Researcher: A histidine sits beside an asparagine in this site, a polar spot among greasy side chains. The target is a MaoC-like domain-containing protein from Hyphomicrobiales: MSGARLPAIGERTPDWRIGPFDAAALQAYAAASGDANPLHLDDDLAHAIGFPAPPVHGMKLLAAFEPLLCAWRRDLFLARLSAKFVQPVLRGEEVTLSGRVLRSSPEEGVFLRLLAYGATRAPALVGEALMTAPRKFRP

The starting design is a 78-residue minibinder: MFTPYVFLMFLGIARQVNKEIFEKLKKFKEKEGYSDFSEEEKEEFKKLLRKVAEKAKKKQGPEIYYMLEEFLEDLESQ

Modeller: All structures and binding effects here are computed, not measured in a laboratory.

Researcher: Binder Gln60, in helix 3, has no stable contact with the target. If we make p.Gln60Phe, do we lose affinity?

Modeller: Yes, predicted affinity falls. The variant has no reliable binding pose, so contacts cannot explain the loss. The starting sequence remains the working design.

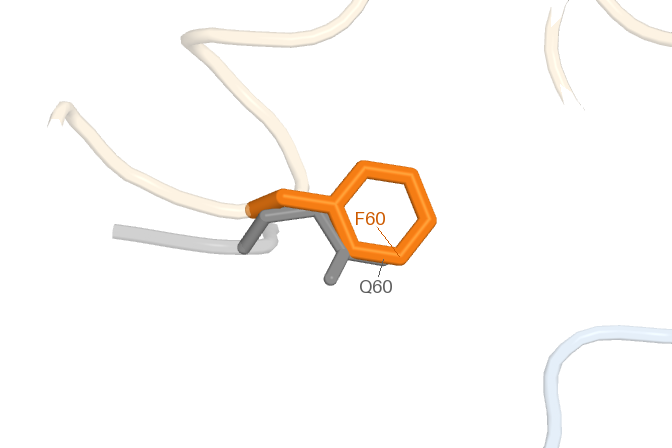
The p.Gln60Phe edit, with no target residue near enough to draw; close-ups show old side chains gray, new ones orange and target residues blue. Only one of the repeated predictions is pictured each time, with dashes for its possible hydrogen bonds; some don't hold up in repeat predictions, and the text doesn't count them.

Researcher: Binder Thr3 touches target Phe51, Leu8 lies against Leu39, Phe51 and Pro88, and Lys29 contacts Phe51 and Ile49, hydrogen-bonding to the latter's backbone. Do p.Thr3Ile, p.Leu8Tyr and p.Lys29Met together give better affinity?

Modeller: No, about equal predicted affinity, so they are not kept. Ile3 loses contact, Tyr8 trades Pro88 for Ile49, and Met29 keeps only the Ile49 packing. Binder Tyr5 also leaves target His40. This hydrophobic patch seems to tolerate some rearrangement.

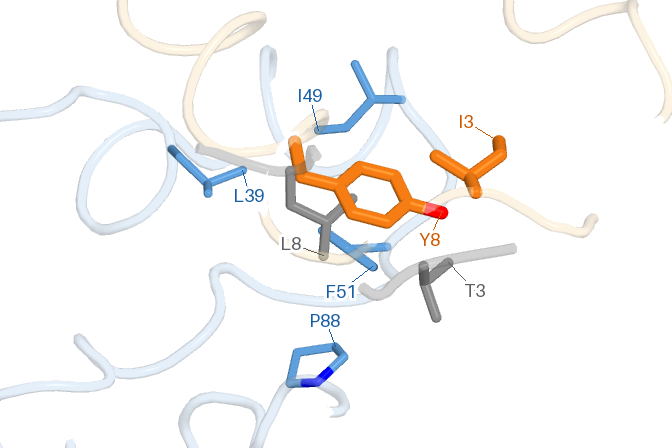
The p.Leu8Tyr and p.Thr3Ile edits with target Leu39, Ile49, Phe51 and Pro88.

Researcher: Binder Met9, in helix 1, rests on target Leu39 and hydrogen-bonds to Asn37 through its backbone. Summarise the consequence of p.Met9Glu.

Modeller: Greatly enhanced predicted binding, and this becomes the working design. Glu9 keeps both contacts and adds side-chain hydrogen bonds to target Asn37 and His40, while binder Tyr5 loses its bond to His40. Satisfying this polar pair, which methionine does poorly, probably outweighs the like charge of nearby target Asp35.

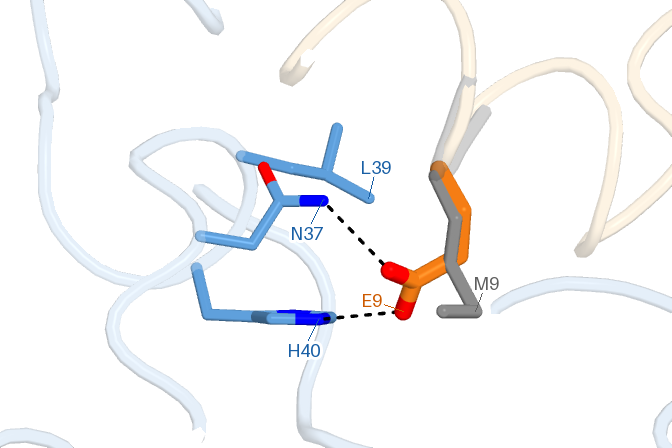
The p.Met9Glu edit with target Asn37, Leu39 and His40.

Researcher: Binder Thr3 touches target Phe51, Ile13 grazes Asn37, and Arg15 lies on Leu45. Do p.Thr3Pro, p.Ile13Phe and p.Arg15Tyr strengthen binding?

Modeller: Yes, they strengthen predicted binding, and all are carried forward. Pro3 has no lasting contact, Phe13 settles against Asn37, and Tyr15 covers Pro38, Asp42 and Leu45. Binder Tyr5 leaves target His40, gaining Pro88 and a hydrogen bond to the Val56 backbone. The rings may bury more surface, but no edit can take sole credit.

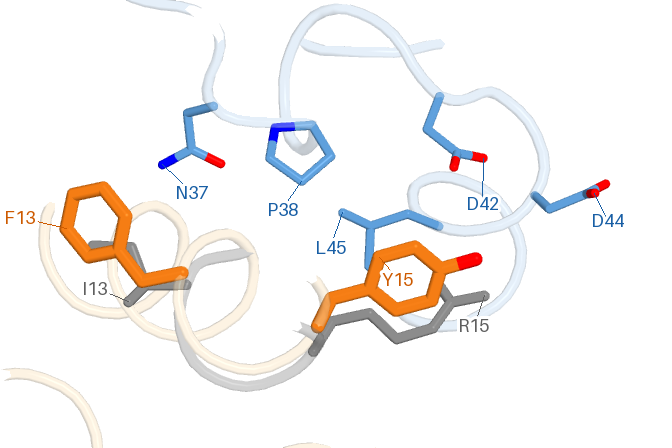
The p.Arg15Tyr and p.Ile13Phe edits with target Asn37, Pro38, Asp42, Asp44 and Leu45.

Researcher: Binder Leu8 sits on target Leu39, Phe51 and Pro88, Glu9 bonds to Asn37 and His40, and Leu11 brushes Ile49. Are p.Leu8Lys, p.Glu9Asp and p.Leu11His a good or bad idea?

Modeller: A bad idea; predicted binding drops sharply, and they are discarded. No dependable pose emerges. Lysine may put charge into a greasy patch, and aspartate may be too short for the polar pair, but the effects cannot be separated.

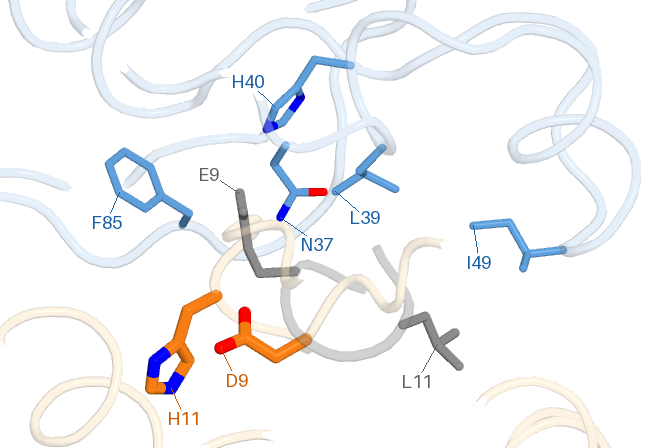
The p.Leu11His and p.Glu9Asp edits laid onto the earlier pose, with target Asn37, Leu39, His40, Ile49 and Phe85.

Researcher: Binder Pro3 and Lys51 make no lasting contact, and Phe13 touches target Asn37. Are p.Pro3Val, p.Phe13Leu and p.Lys51Glu predicted to strengthen or weaken binding?

Modeller: Neither; predicted binding stays about the same, and the working design stands. Val3 reaches target Phe51, Leu13 still touches Asn37, and Glu51 stays clear. Binder Tyr5 loses target Val56 and Pro88. Position 13 apparently needs no ring.

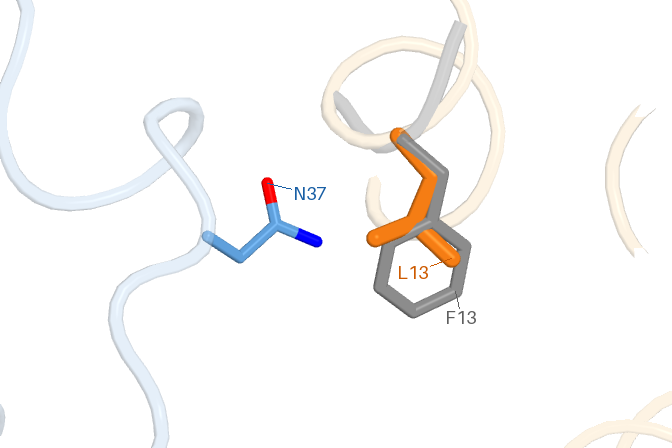
The p.Phe13Leu edit beside target Asn37.

Researcher: Binder Tyr15 spans target Pro38, Asp42 and Leu45. If we make p.Tyr15His, do we lose affinity?

Modeller: Yes, predicted affinity falls, so tyrosine stays. His15 reaches only Leu45. The smaller, more polar ring probably covers too little of this surface.

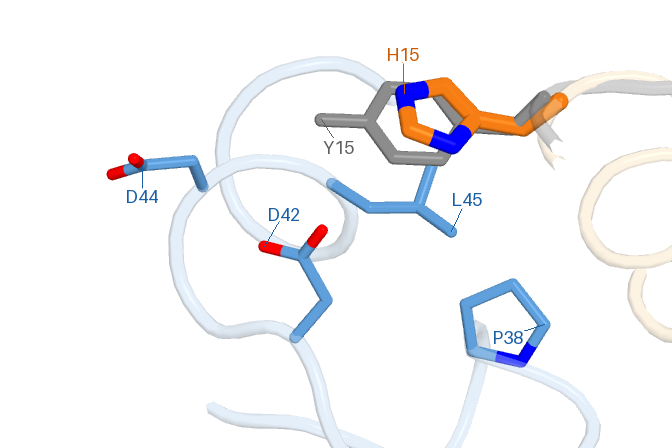
The p.Tyr15His edit with target Pro38, Asp42, Asp44 and Leu45.

Researcher: Binder Tyr5 hydrogen-bonds to the backbone of target Val56 and Gly58 and lies against Phe85 and Pro88. Does p.Tyr5Lys give better affinity than the working design?

Modeller: No, about equal predicted affinity, and it is not adopted. Lys5 keeps only Phe85, and binder Leu8 and Glu9 shed some contacts too. The contacts do not explain why this costs so little.

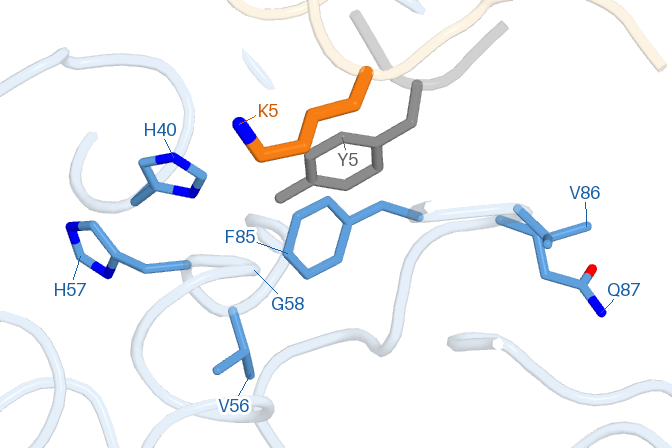
The p.Tyr5Lys edit with target His40, Val56, Gly58, Phe85 and their neighbours.

Researcher: Binder Glu9 bonds to target Asn37 and His40, Phe13 touches Asn37, and Lys29 lies on Ile49 and bonds to its backbone. Summarise the consequence of p.Glu9Gln, p.Phe13Leu and p.Lys29Leu.

Modeller: Essentially unaltered predicted binding, so none is kept. Gln9 holds Asn37 and loses the His40 bond, but also escapes the repulsion from Asp35. Leu13 only skims Asn37, and Leu29 keeps the Ile49 packing. Length and hydrogen bonding may matter more than charge at position 9.

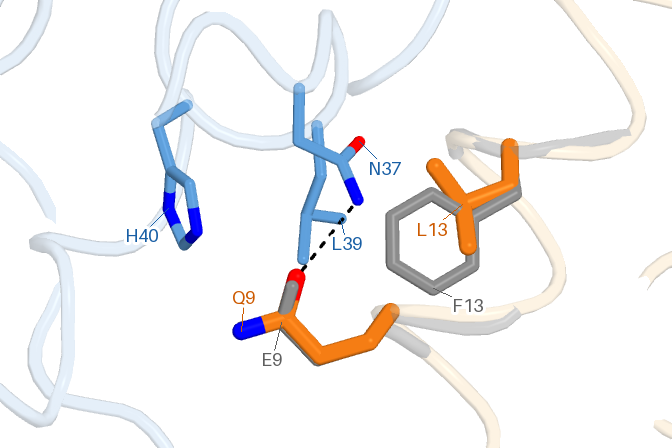
The p.Glu9Gln and p.Phe13Leu edits with target Asn37, Leu39 and His40.

Researcher: Binder Tyr5 bonds to target Val56 and Gly58, Leu8 contacts Leu39, Phe51 and Pro88, and Asp74 just reaches Lys84. Do p.Tyr5Leu, p.Leu8Lys and p.Asp74Ile strengthen binding?

Modeller: No, predicted binding gets much weaker, and they are dropped. Leu5 touches Phe51, Phe85, Gln87 and Pro88 without hydrogen bonds, Lys8 shifts to Ile49 and Phe51, and Ile74 loses contact. Both variants with Lys8 fare poorly, suggesting a cost for charge there, though neither isolates it.

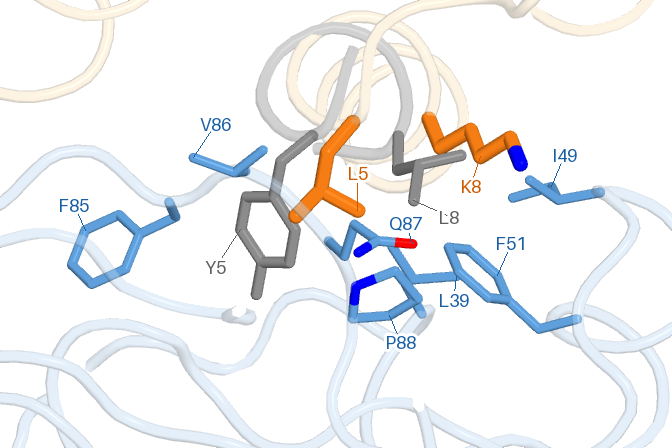
The p.Tyr5Leu and p.Leu8Lys edits with target Leu39, Ile49, Phe51 and Phe85 through Pro88.

Researcher: Binder Phe22, in helix 2, leans on target Leu45 and Ile49. Is p.Phe22Met a good or bad idea?

Modeller: A bad idea; predicted binding drops, so phenylalanine stays. Met22 loses Leu45 and hardly reaches Ile49. A broad, rigid ring probably bridges these helix residues better than a flexible chain.

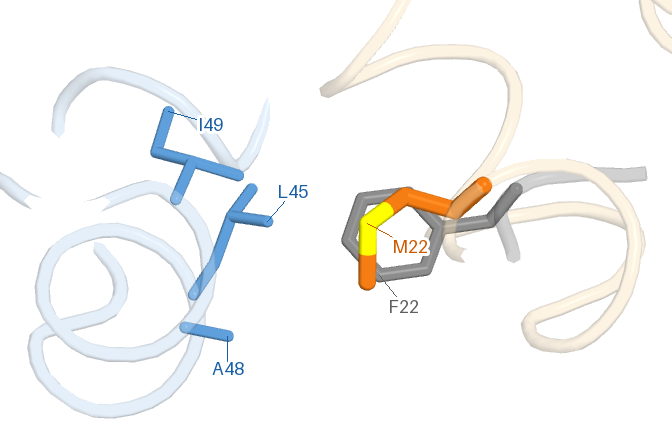
The p.Phe22Met edit with target Leu45, Ala48 and Ile49.

Researcher: Binder Gly12 lightly contacts target Asn37, Pro38, Leu39 and Leu45, Tyr15 covers Pro38, Asp42 and Leu45, and Asp74 grazes Lys84. Do p.Gly12Asn, p.Tyr15Pro and p.Asp74Thr strengthen or weaken binding?

Modeller: They are predicted to weaken it greatly and are not kept. There is no trustworthy pose. Asparagine may crowd the tight space at position 12, and proline may disrupt helix 1 besides removing the aromatic ring.

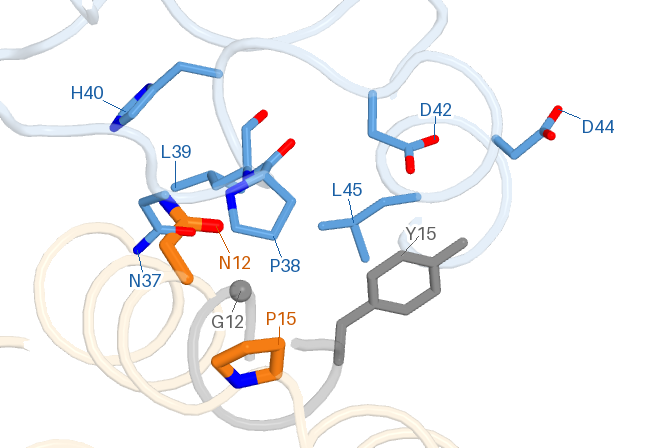
The p.Gly12Asn and p.Tyr15Pro edits laid onto the earlier pose, with target Asn37 through His40, Asp42, Asp44 and Leu45.

Researcher: Binder Phe13 touches target Asn37, while Glu63 and Glu70, in helix 4, lack stable contacts. If we make p.Phe13Leu, p.Glu63Gln and p.Glu70Asp, do we lose affinity?

Modeller: No, predicted affinity is kept, but the working design stands. Leu13 still meets Asn37 and the other two stay clear, so the interface hardly changes.

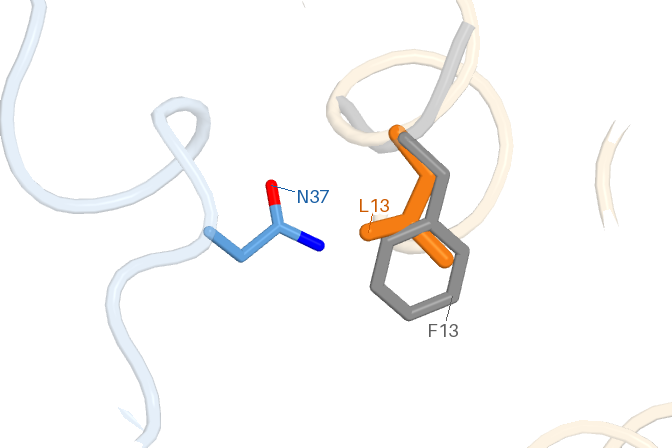
The p.Phe13Leu edit next to target Asn37.

Researcher: Binder Lys29 lies on target Ile49 and bonds to its backbone. Does p.Lys29Arg give better affinity?

Modeller: No, about equal predicted affinity, so lysine stays. Arg29 keeps the hydrogen bond and loses the packing, apparently at little cost.

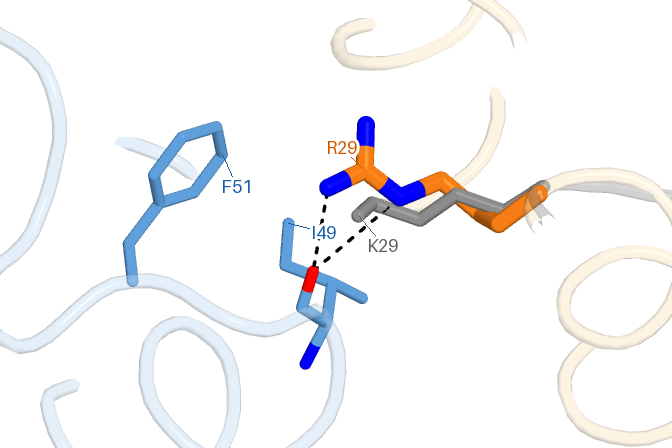
The p.Lys29Arg edit with target Ile49 and Phe51.

Researcher: Binder Gln16 touches target Pro38, Lys29 holds Ile49, and Gln60 has no lasting contact. Summarise the consequence of p.Gln16Glu, p.Lys29Leu and p.Gln60Phe.

Modeller: Enhanced predicted binding, and all three join the working design. Glu16 keeps Pro38, Leu29 touches Ile49 without the hydrogen bond, and Phe60 now lies against Asn37 and Pro38. That added cover may help, although it is not isolated. Phe60 alone lowered predicted affinity in the starting design, so its effect may depend on the surrounding sequence.

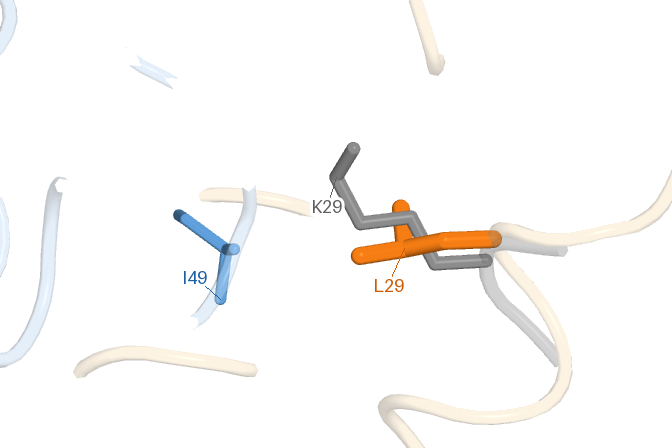
The p.Lys29Leu edit beside target Ile49.

Researcher: Binder Leu29 rests on target Ile49. Does p.Leu29Met strengthen binding?

Modeller: No, predicted binding stays about the same, so leucine stays. Met29 also touches Ile49, and binder Lys26 gains a hydrogen bond to the target Ala48 backbone. Either greasy side chain seems adequate.

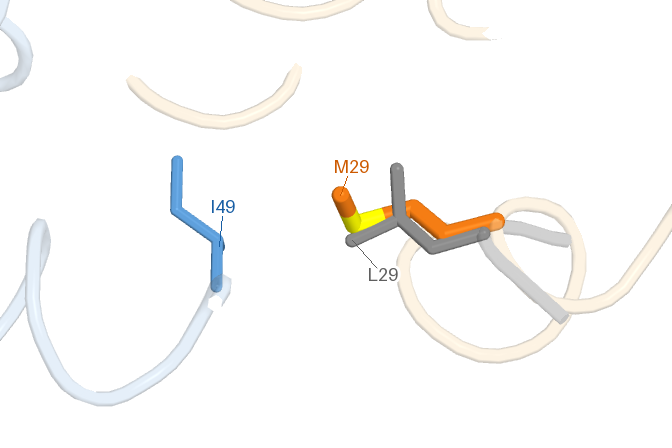
The p.Leu29Met edit beside target Ile49.

Researcher: Which design is best overall?

Modeller: The one carrying p.Thr3Pro, p.Met9Glu, p.Ile13Phe, p.Arg15Tyr, p.Gln16Glu, p.Lys29Leu and p.Gln60Phe, with a confidently modelled interface and far better predicted binding than the start: MFPPYVFLEFLGFAYEVNKEIFEKLKKFLEKEGYSDFSEEEKEEFKKLLRKVAEKAKKKFGPEIYYMLEEFLEDLESQ

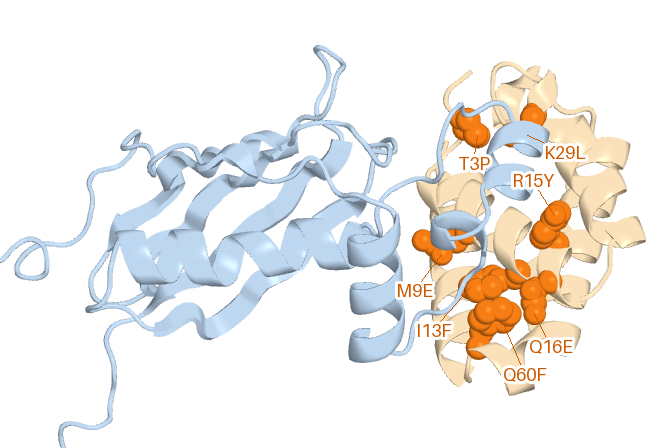
The final complex, with the target pale blue, the binder pale orange and side chains that differ from the start as orange spheres.

Researcher: What does this target want from a binder?

Modeller: The predictions favor a long polar side chain at binder position 9, glutamate or perhaps glutamine, facing target Asn37 and His40. Around it they favor a hydrophobic residue at 8 against Leu39, Phe51 and Pro88, tyrosine at 15 across Pro38, Asp42 and Leu45, and phenylalanine at 22 on Leu45 and Ile49.

Binder Phe60 adds cover over target Asn37 and Pro38 in this background, and Glu70 and Asp74 form modelled salt bridges with target Lys84, of untested individual value. Binder positions 3, 13 and 29 look tolerant, and 5 accepts lysine. The predictions argue against histidine at 15 or methionine at 22 and, less certainly because those edits come in groups, against lysine at 8, aspartate at 9, a larger residue at 12 and proline within helix 1.